# Binder mutations against a LysR family regulator: predict, then check

The target is a LysR family transcriptional regulator from unclassified Streptomyces.

Target sequence: MPSIPSGPLKVPGPEGFRGDLLACSPDLLDLTWDQMRTLVVVHEEGTALAAARLLGREQSSVQKQLDILNRNFQALTGELVVVKQGRGRDLLFTPTGLEVVDRIRSTFSDWLQGIANSRRRLGSTLTVGTTEFTLPFLARVWERVEPELMAREVELKVVHVRTRYFRQHLDSNQVDLLCGGLAATVGDGPLAPSTTSWNGTAKASLS

Starting binder, the first working design: MELKFRYLDESFFESDDDGLTDNEKYALAILKAAYEIVKEDFDGDFELYVDDYNDEDGKKTYVLQFVRRKKS

Here is the predicted structure of the unmutated complex.
Amino acid sequence: MPSIPSGPLKVPGPEGFRGDLLACSPDLLDLTWDQMRTLVVVHEEGTALAAARLLGREQSSVQKQLDILNRNFQALTGELVVVKQGRGRDLLFTPTGLEVVDRIRSTFSDWLQGIANSRRRLGSTLTVGTTEFTLPFLARVWERVEPELMAREVELKVVHVRTRYFRQHLDSNQVDLLCGGLAATVGDGPLAPSTTSWNGTAKASLS
Amino acid sequence: MELKFRYLDESFFESDDDGLTDNEKYALAILKAAYEIVKEDFDGDFELYVDDYNDEDGKKTYVLQFVRRKKS
Repeated sequence: MPSIPSGPLKVPGPEGFRGDLLACSPDLLDLTWDQMRTLVVVHEEGTALAAARLLGREQSSVQKQLDILNRNFQALTGELVVVKQGRGRDLLFTPTGLEVVDRIRSTFSDWLQGIANSRRRLGSTLTVGTTEFTLPFLARVWERVEPELMAREVELKVVHVRTRYFRQHLDSNQVDLLCGGLAATVGDGPLAPSTTSWNGTAKASLS
Repeated sequence: MELKFRYLDESFFESDDDGLTDNEKYALAILKAAYEIVKEDFDGDFELYVDDYNDEDGKKTYVLQFVRRKKS
């Protein structure tokens, strides 16, 4: 049995994303970004000729790309993405074709944004999650470090968080630092949080 | 994912920072400033606890806790 089957996209199994990636159909994997861009431009322009003019290409090249897209999406979904109308009119996008165009737009947007965001993660924006309790203290801390970080063009982004949701913020990869606070009770030996639940609760609230 | 807080003292900052991203180094600078401010301005009123969490992709996030012994 081939490890990457032809036909509709495989439903995710117990192996999760890695399994989905390795089992992805060649009918999807063999599409190029340029072919996908061409489909979107054809949708916006209405004809292969108008799209070719905008892309700086021959109409025959655009038509070949549309033929490849149709073959591949027919294999993936059972429906063509684009059909020629019989009166020399604009190309007709099938329901599958319209959904595919929408997915391509989202994918390009997310991809380009993700590349831009990776530059920020390399030091341009520092995201700090803080509870309301610790926010005034964080402001004092920021005043101390601000000259150094601003000289390196670091932007501080502060988001309000609640302690019980720290796990969700850690899992989402949206923060570089989380800040919270506890009160200790009078009379403890070596200082311990007044809510030992922070040590035990941190484990419980994250499980 | 479990957080295992330890007391934040000077030894935390003695680690080599090789392999840390710029944002991780900036977060450490914030932790260091927090430590210094507590020592300078809140002597005995707060202790700080820290954990360093690593996600599945290797991103490190620091979690800082302020523990107040008494209301100031």

Structures and binding verdicts alike are computed: each verdict rests on how a modelled interface scores, not on a measurement.

## p.Met1Gln + p.Phe66Leu + p.Lys71Tyr

The binder's Met1, in a loop, packs against the target's Arg167. Phe66, on strand 2, packs on Thr134 and Phe137 while its backbone hydrogen-bonds with Gly180 and Leu182. Lys71, near the tail, has no lasting contact. What does the triple mutant do to binding?

Prediction: the mutant is predicted to improve binding, so Gln1, Leu66 and Tyr71 enter the working design. Gln1 makes a backbone hydrogen bond to Arg167, Leu66 keeps its contacts and adds Phe133, and Tyr71 packs on Val186. The likely reason is extra nonpolar contact, though the three mutations cannot be separated.

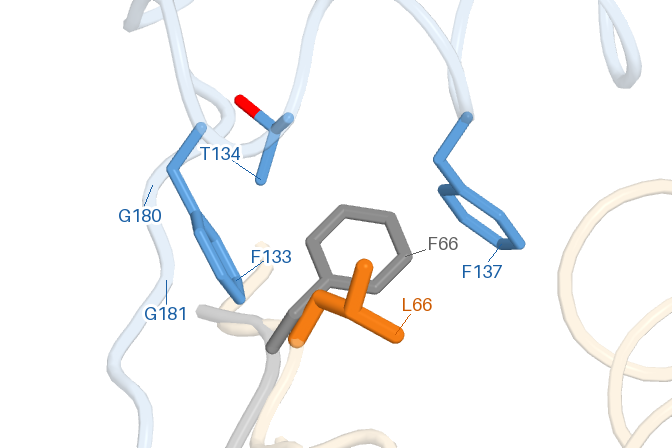
Close-up of p.Phe66Leu, with the old side chain in gray, the new one in orange and the target's Phe133, Thr134, Phe137, Gly180 and Gly181 in blue. Each close-up shows one of several predicted models, with close polar atoms joined by dashes; only those that persist from model to model count as bonds in the text.

## p.Phe5Gln + p.Val63Lys + p.Leu66Met

The binder's Phe5 packs on the target's Thr196 and Trp198. Val63, on strand 2, sits against Phe166, Leu170 and Leu178, and Leu66 lies against Phe133, Thr134 and Phe137. How does this mutant compare with the working design?

Prediction: it is a far poorer predicted binder, and the working design stands. The binder settles differently on the target. Gln5 only grazes Pro193, Lys63 ends up at the edge of Gly200 and Thr201, and Met66 keeps Phe137 but loses its backbone hydrogen bonds. Polar and charged side chains probably suit these greasy surfaces badly; which mutation does most harm is unresolved.

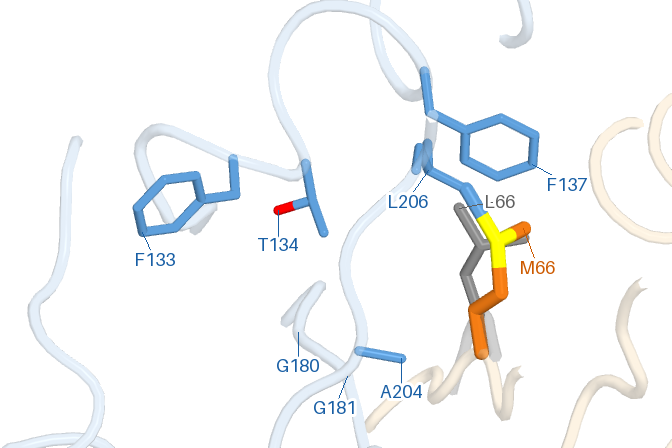
Close-up of p.Leu66Met, with the target's Phe133, Thr134, Phe137, Gly180, Gly181, Ala204 and Leu206.

## p.Ala29Val + p.Leu66Phe + p.Arg68Tyr

Ala29, on the binder's helix 2, lies at the fringe of the target's Val145 and Glu148. Leu66 packs on Phe133, Thr134 and Phe137, and Arg68 pairs through its backbone with Leu182 and Ala184. Do a larger helix residue and two aromatics on the strand help?

Prediction: computed binding hardly changes, and the working design is kept. Val29 packs on Val145, Phe66 loses only Phe133, and Tyr68 retains both backbone hydrogen bonds. The small change fits a strand whose backbone pairing survives.

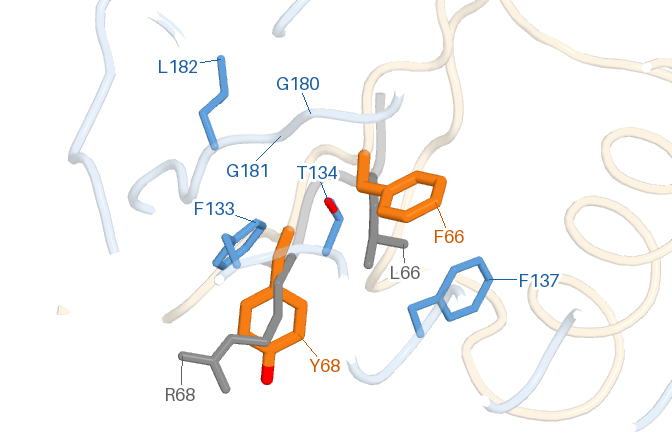
Close-up of p.Leu66Phe and p.Arg68Tyr, with the target's Phe133, Thr134, Phe137, Gly180, Gly181 and Leu182.

## p.Glu2Met + p.Glu36His + p.Lys60Arg

The binder's Glu2 hydrogen-bonds to the target's Ser197. Glu36, on helix 2, lies at the margin of Arg144, and Lys60, on strand 2, at the margin of Asp176. Does losing two acids matter?

Prediction: by the model, the mutant is about as likely to bind as before, so none of its mutations is adopted. Met2 has no steady partner, while His36 and Arg60 stay as peripheral as the residues they replace. Contacts this slight probably contribute little, and Arg60 preserves the positive charge near Asp176.

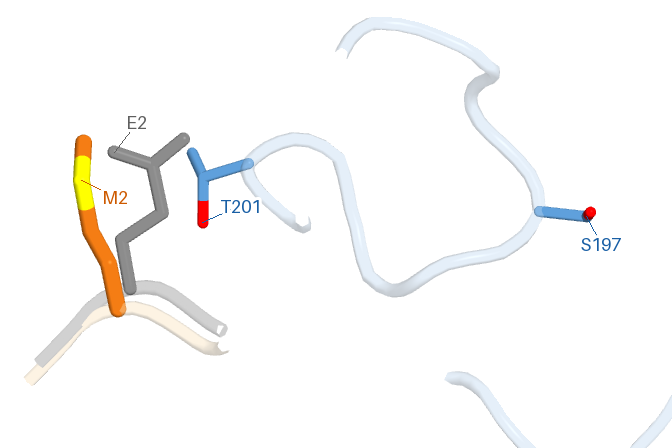
Close-up of p.Glu2Met, with the target's Ser197 and Thr201.

## p.Glu40Asp + p.Leu48Val + p.Lys70His

On helix 2, the binder's Glu40 forms a salt bridge with the target's Arg144. Leu48, on strand 1, packs on Phe137, and Lys70, on strand 2, shares backbone hydrogen bonds with Ala184 and Val186. What follows from two trimmed side chains and a new ring?

Prediction: the mutant is predicted to bind about equally well, and the working design is unchanged. Asp40 makes only marginal contact with Arg144, consistent with its shorter side chain. Val48 still packs on Phe137, and His70 keeps its backbone bonds.

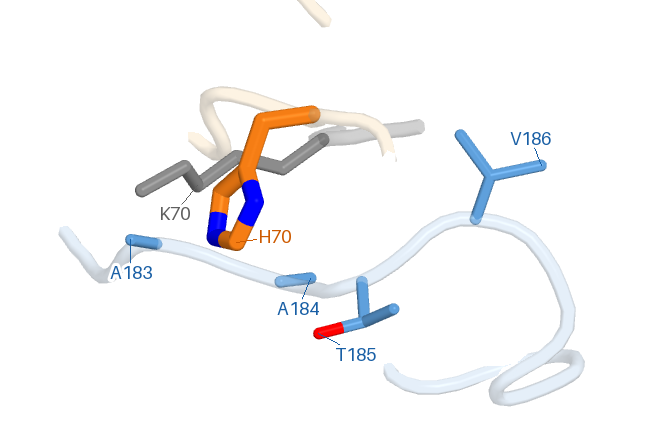
Close-up of p.Lys70His, the old binder laid onto the new pose, with the target's Ala183, Ala184, Thr185 and Val186.

## p.Ala29Ile + p.Glu40Lys + p.Lys70Leu

The binder's Ala29 lightly meets the target's Val145 and Glu148, Glu40 is salt-bridged to Arg144, and Lys70 pairs by backbone with Ala184 and Val186. Is reversing the charge at position 40 costly?

Prediction: no clear cost or gain appears in computed binding, and the earlier design remains. Ile29 packs on Val145, Glu148 and Leu149, and Leu70 packs on Ala183. Lys40 now places like charge near Arg144, which should be unfavorable; the added nonpolar contact may offset it, but the contacts do not settle this.

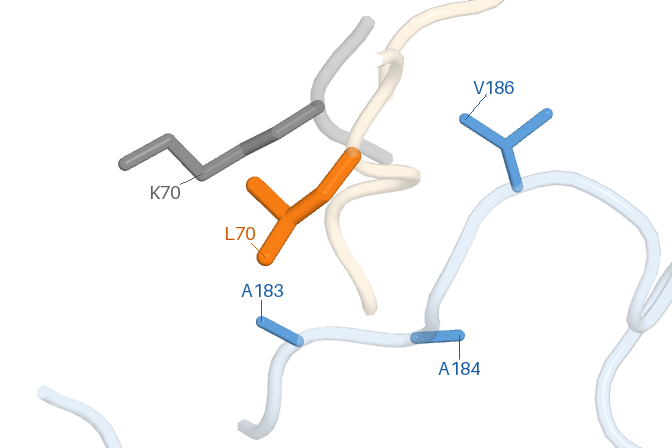
Close-up of p.Lys70Leu, with the target's Ala183, Ala184 and Val186.

## p.Gln1Arg + p.Ala29Trp + p.Ala34Gly

The binder's Gln1 makes a backbone hydrogen bond to the target's Arg167. On helix 2, Ala29 skirts Val145 and Glu148, while Ala34 packs on Phe137 and Val141. Does a large ring at 29 pay for a lost methyl at 34?

Prediction: the mutant is neither a better nor a poorer predicted binder, so the working design carries on. Arg1 keeps its backbone bond. Trp29 packs on Glu148, Leu149 and Arg152, whereas Gly34 is left with faint contact. Gain and loss may cancel.

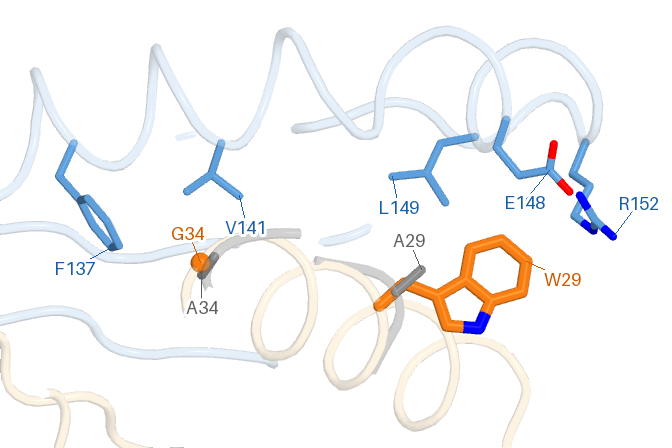
Close-up of p.Ala29Trp and p.Ala34Gly, with the target's Phe137, Val141, Glu148, Leu149 and Arg152.

## p.Asp41Tyr + p.Asp55Val + p.Ser72Phe

The binder's Asp41, at the end of helix 2, forms a salt bridge with the target's Arg140. Asp55, on strand 1, hydrogen-bonds to Asn173 and packs on it, and Ser72, the last residue, grazes Val186. Can nonpolar contact replace these polar links?

Prediction: computed binding stays level, and nothing is carried forward. Tyr41 only skims Arg140 and Arg144, Val55 packs on Asp171 and Asn173, and Phe72 packs on Thr185. New packing may compensate for the lost polar bonds.

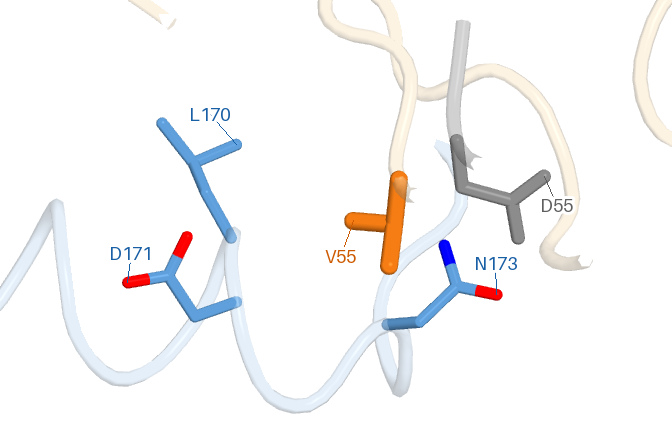
Close-up of p.Asp55Val, with the target's Leu170, Asp171 and Asn173.

## p.Phe42Met + p.Gln65Met + p.Arg68Glu

The binder's Phe42, in the loop after helix 2, has slight contact with the target's Phe137 and Arg140. Gln65, on strand 2, packs on Gly180 and Trp198, and its side chain hydrogen-bonds to the backbone of Gly181. Arg68 pairs by backbone with Leu182 and Ala184. Where does this mutant land?

Prediction: computed binding goes up, so Met42, Met65 and Glu68 join the working design. Met42 packs on Phe137, Met65 packs on Gly180, Gly181 and Trp198, and Glu68 keeps its pairing while packing on Ala183. Broader nonpolar contact is a plausible reason, but the mutations' shares are unknown.

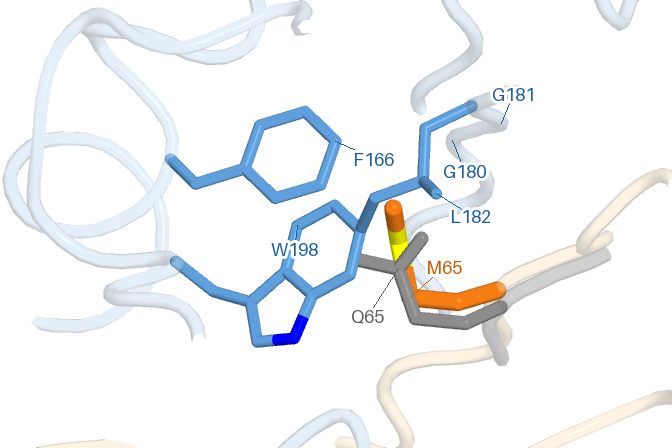
Close-up of p.Gln65Met, with the target's Phe166, Gly180, Gly181, Leu182 and Trp198.

## p.Arg6Ser + p.Ala27Ser + p.Ala29Ile

The binder's Arg6 has no steady partner. On helix 2, Ala27 sits at the rim of the target's Leu126 and Asp176, and Ala29 near Val145 and Glu148. Does filling out position 29 tell here?

Prediction: the model sees the mutant as no more and no less likely to bind; the working design stays. Ser6 remains without a partner and Ser27 remains peripheral. Ile29 packs on Val145, Glu148 and Leu149, but contacts elsewhere are lost, including Tyr26 with Arg152, which may balance the gain.

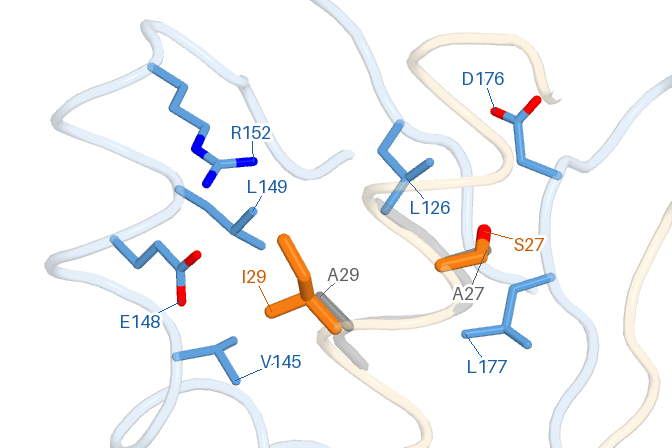
Close-up of p.Ala29Ile and p.Ala27Ser, with the target's Leu126, Val145, Glu148, Leu149, Arg152, Asp176 and Leu177.

## p.Glu2His + p.Tyr53His + p.Met65Leu

The binder's Glu2 has no steady contact. Tyr53, on strand 1, packs on the target's Leu170 and hydrogen-bonds to Asp171, and Met65 packs on Gly180, Gly181 and Trp198. What do these swaps do?

Prediction: binding is predicted to hold steady, without improvement, so the mutations are dropped. His2 comes lightly near Arg167 and Asn199, His53 keeps Leu170 but not the Asp171 bond, and Leu65 keeps Gly180 and Trp198. Leucine is nonpolar like methionine, which fits the small effect.

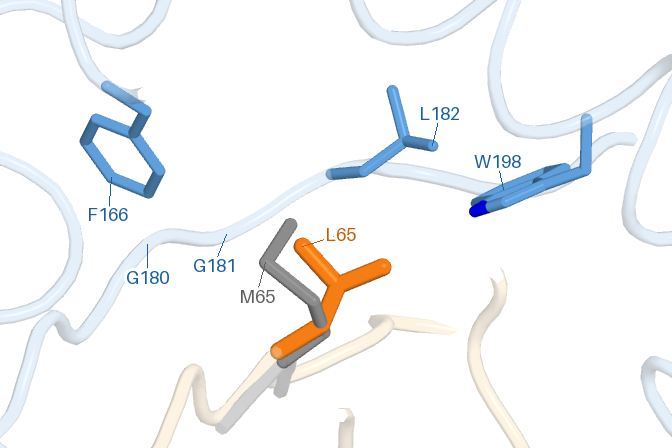
Close-up of p.Met65Leu, with the target's Phe166, Gly180, Gly181, Leu182 and Trp198.

## p.Tyr26Gly + p.Leu64Ile + p.Leu66Ile

The binder's Tyr26, on helix 2, packs on the target's Leu126, Leu149, Arg152 and Val154. Leu64 packs on Cys179 and Leu66 on Thr134 and Phe137, both with backbone pairing along strand 2. Can the interface absorb all three changes?

Prediction: the mutant is predicted to impair binding, and the working design is retained. Gly26 has only weak contact with Leu126 and Leu149, while Ile64 and Ile66 keep their listed contacts. Losing the large aromatic side chain is the likeliest cause, though no mutant tests it alone.

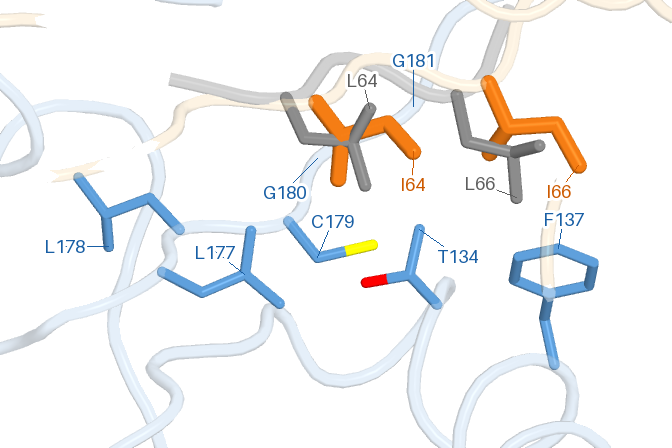
Close-up of p.Leu66Ile and p.Leu64Ile, with the target's Thr134, Phe137, Leu177, Leu178, Cys179, Gly180 and Gly181.

## p.Leu3Phe + p.Glu68Ala + p.Lys70Pro

The binder's Leu3 packs on the target's Leu170 and Trp198. Glu68 and Lys70, on strand 2, both pack on Ala183 and pair by backbone, Glu68 with Leu182 and Ala184, Lys70 with Ala184 and Val186. Will proline upset the strand?

Prediction: computed binding is essentially flat, and the working design remains. Phe3 and Ala68 keep the old contacts. Pro70 packs on Ala184, Thr185 and Val186 but loses the backbone bonds, as expected of a residue without a backbone N–H. The new packing may make up for them.

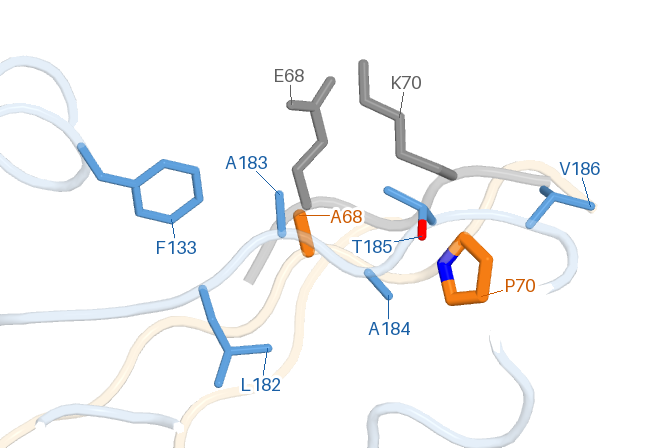
Close-up of p.Glu68Ala and p.Lys70Pro, with the target's Phe133, Leu182, Ala183, Ala184, Thr185 and Val186.

## p.Tyr49Arg + p.Asp55Glu + p.Lys70Phe

On strand 1, the binder's Tyr49 packs on the target's Leu191 and Pro193, and its side chain hydrogen-bonds to the backbone of Leu191. Asp55 hydrogen-bonds to Asn173, and Lys70 packs on Ala183. How much does the model mind?

Prediction: very little; the mutant is about as good a predicted binder, and no mutation is kept. Arg49 has only loose contact with Leu191, Ala192 and Thr196, and Glu55 loses the Asn173 bond. Phe70 keeps its packing and pairing. The contacts do not explain why the losses cost so little.

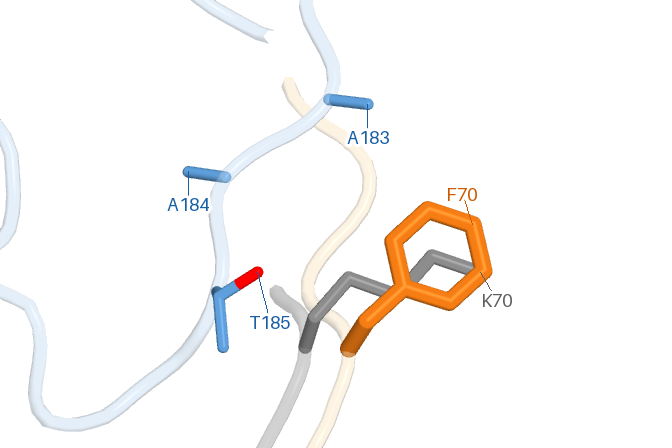
Close-up of p.Lys70Phe, with the target's Ala183, Ala184 and Thr185.

## p.Ala29Arg + p.Leu66Thr + p.Lys70Met

The binder's Ala29 lies near the target's Val145 and Glu148, Leu66 packs on Thr134 and Phe137, and Lys70 packs on Ala183. Does a charge on the helix suit this spot, and a polar group on the strand?

Prediction: the mutant is predicted to bind neither better nor worse, leaving the working design in place. Arg29 forms a salt bridge with Glu148, as opposite charges allow. Thr66 keeps Phe137 and its backbone pairing, and its side chain hydrogen-bonds to the backbone of Gly180. Met70 matches Lys70's contacts.

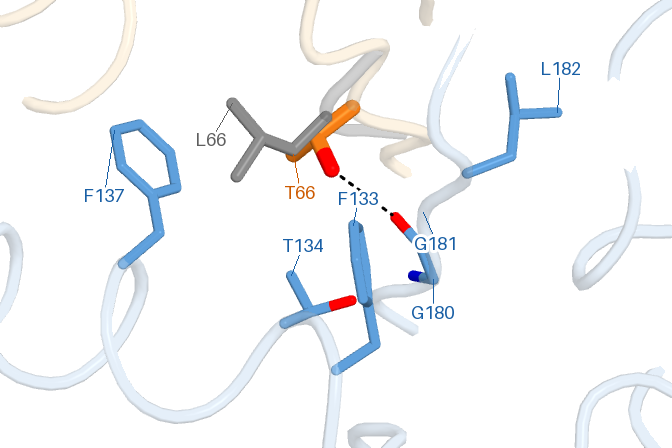
Close-up of p.Leu66Thr, with the target's Phe133, Thr134, Phe137, Gly180, Gly181 and Leu182.

## p.Ala33Gly + p.Glu47Leu + p.Lys70Leu

The binder's Ala33, on helix 2, packs on the target's Arg144. Glu47, on strand 1, packs on Leu191, and Lys70 packs on Ala183 with backbone pairing. Does the balance shift?

Prediction: no real shift in computed binding, so the working design stands. Gly33 and Leu47 make only passing contact, while Leu70 packs on Ala183 and Ala184 and keeps its pairing. The added packing may offset the thinner contacts.

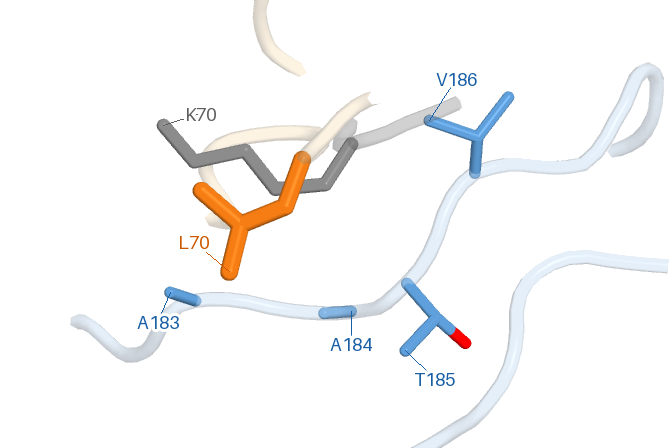
Close-up of p.Lys70Leu, with the target's Ala183, Ala184, Thr185 and Val186.

## The best design and what the target wants

The best predicted binder carries Gln1, Met42, Met65, Leu66, Glu68 and Tyr71, and is a better predicted binder than the start.

Final binder: QELKFRYLDESFFESDDDGLTDNEKYALAILKAAYEIVKEDMDGDFELYVDDYNDEDGKKTYVLMLVERKYS

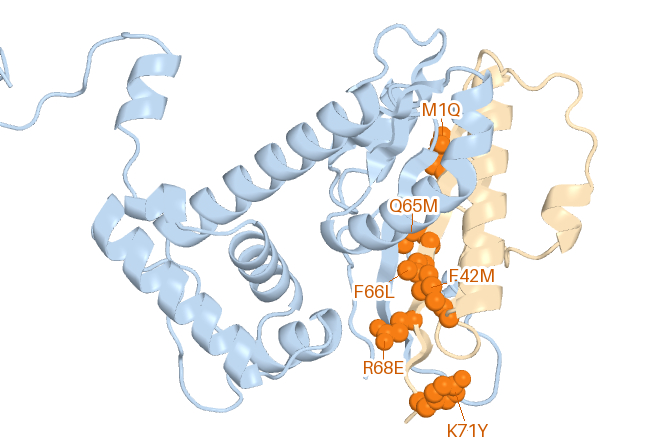
The whole final complex, target in pale blue and binder in pale orange, with the side chains that differ from the start as orange spheres.

The predictions favor a binder whose strand 2 pairs by backbone with the target's strand from Asp176 to Val186. Nonpolar side chains suit its inward positions: Val63 against Phe166, Leu170 and Leu178, and Met65 against Gly180, Gly181 and Trp198. Position 66 accepts leucine, phenylalanine or threonine. Methionine and isoleucine there appear only in mutants with poorer predictions, alongside other suspects.

On helix 2, Tyr26 looks worth keeping as a large aromatic over Leu126, Leu149, Arg152 and Val154. Acids at 36, 40 and 41 suit Arg140 and Arg144 by charge, yet replacing them singly, within mixed mutants, leaves predictions level; they seem helpful rather than essential. Positions 29 and 70 tolerate many side chains, so they offer little leverage.

What to avoid, with the doubt that combined mutations leave, is a charge at 63, a polar residue in place of Phe5, and glycine at 26.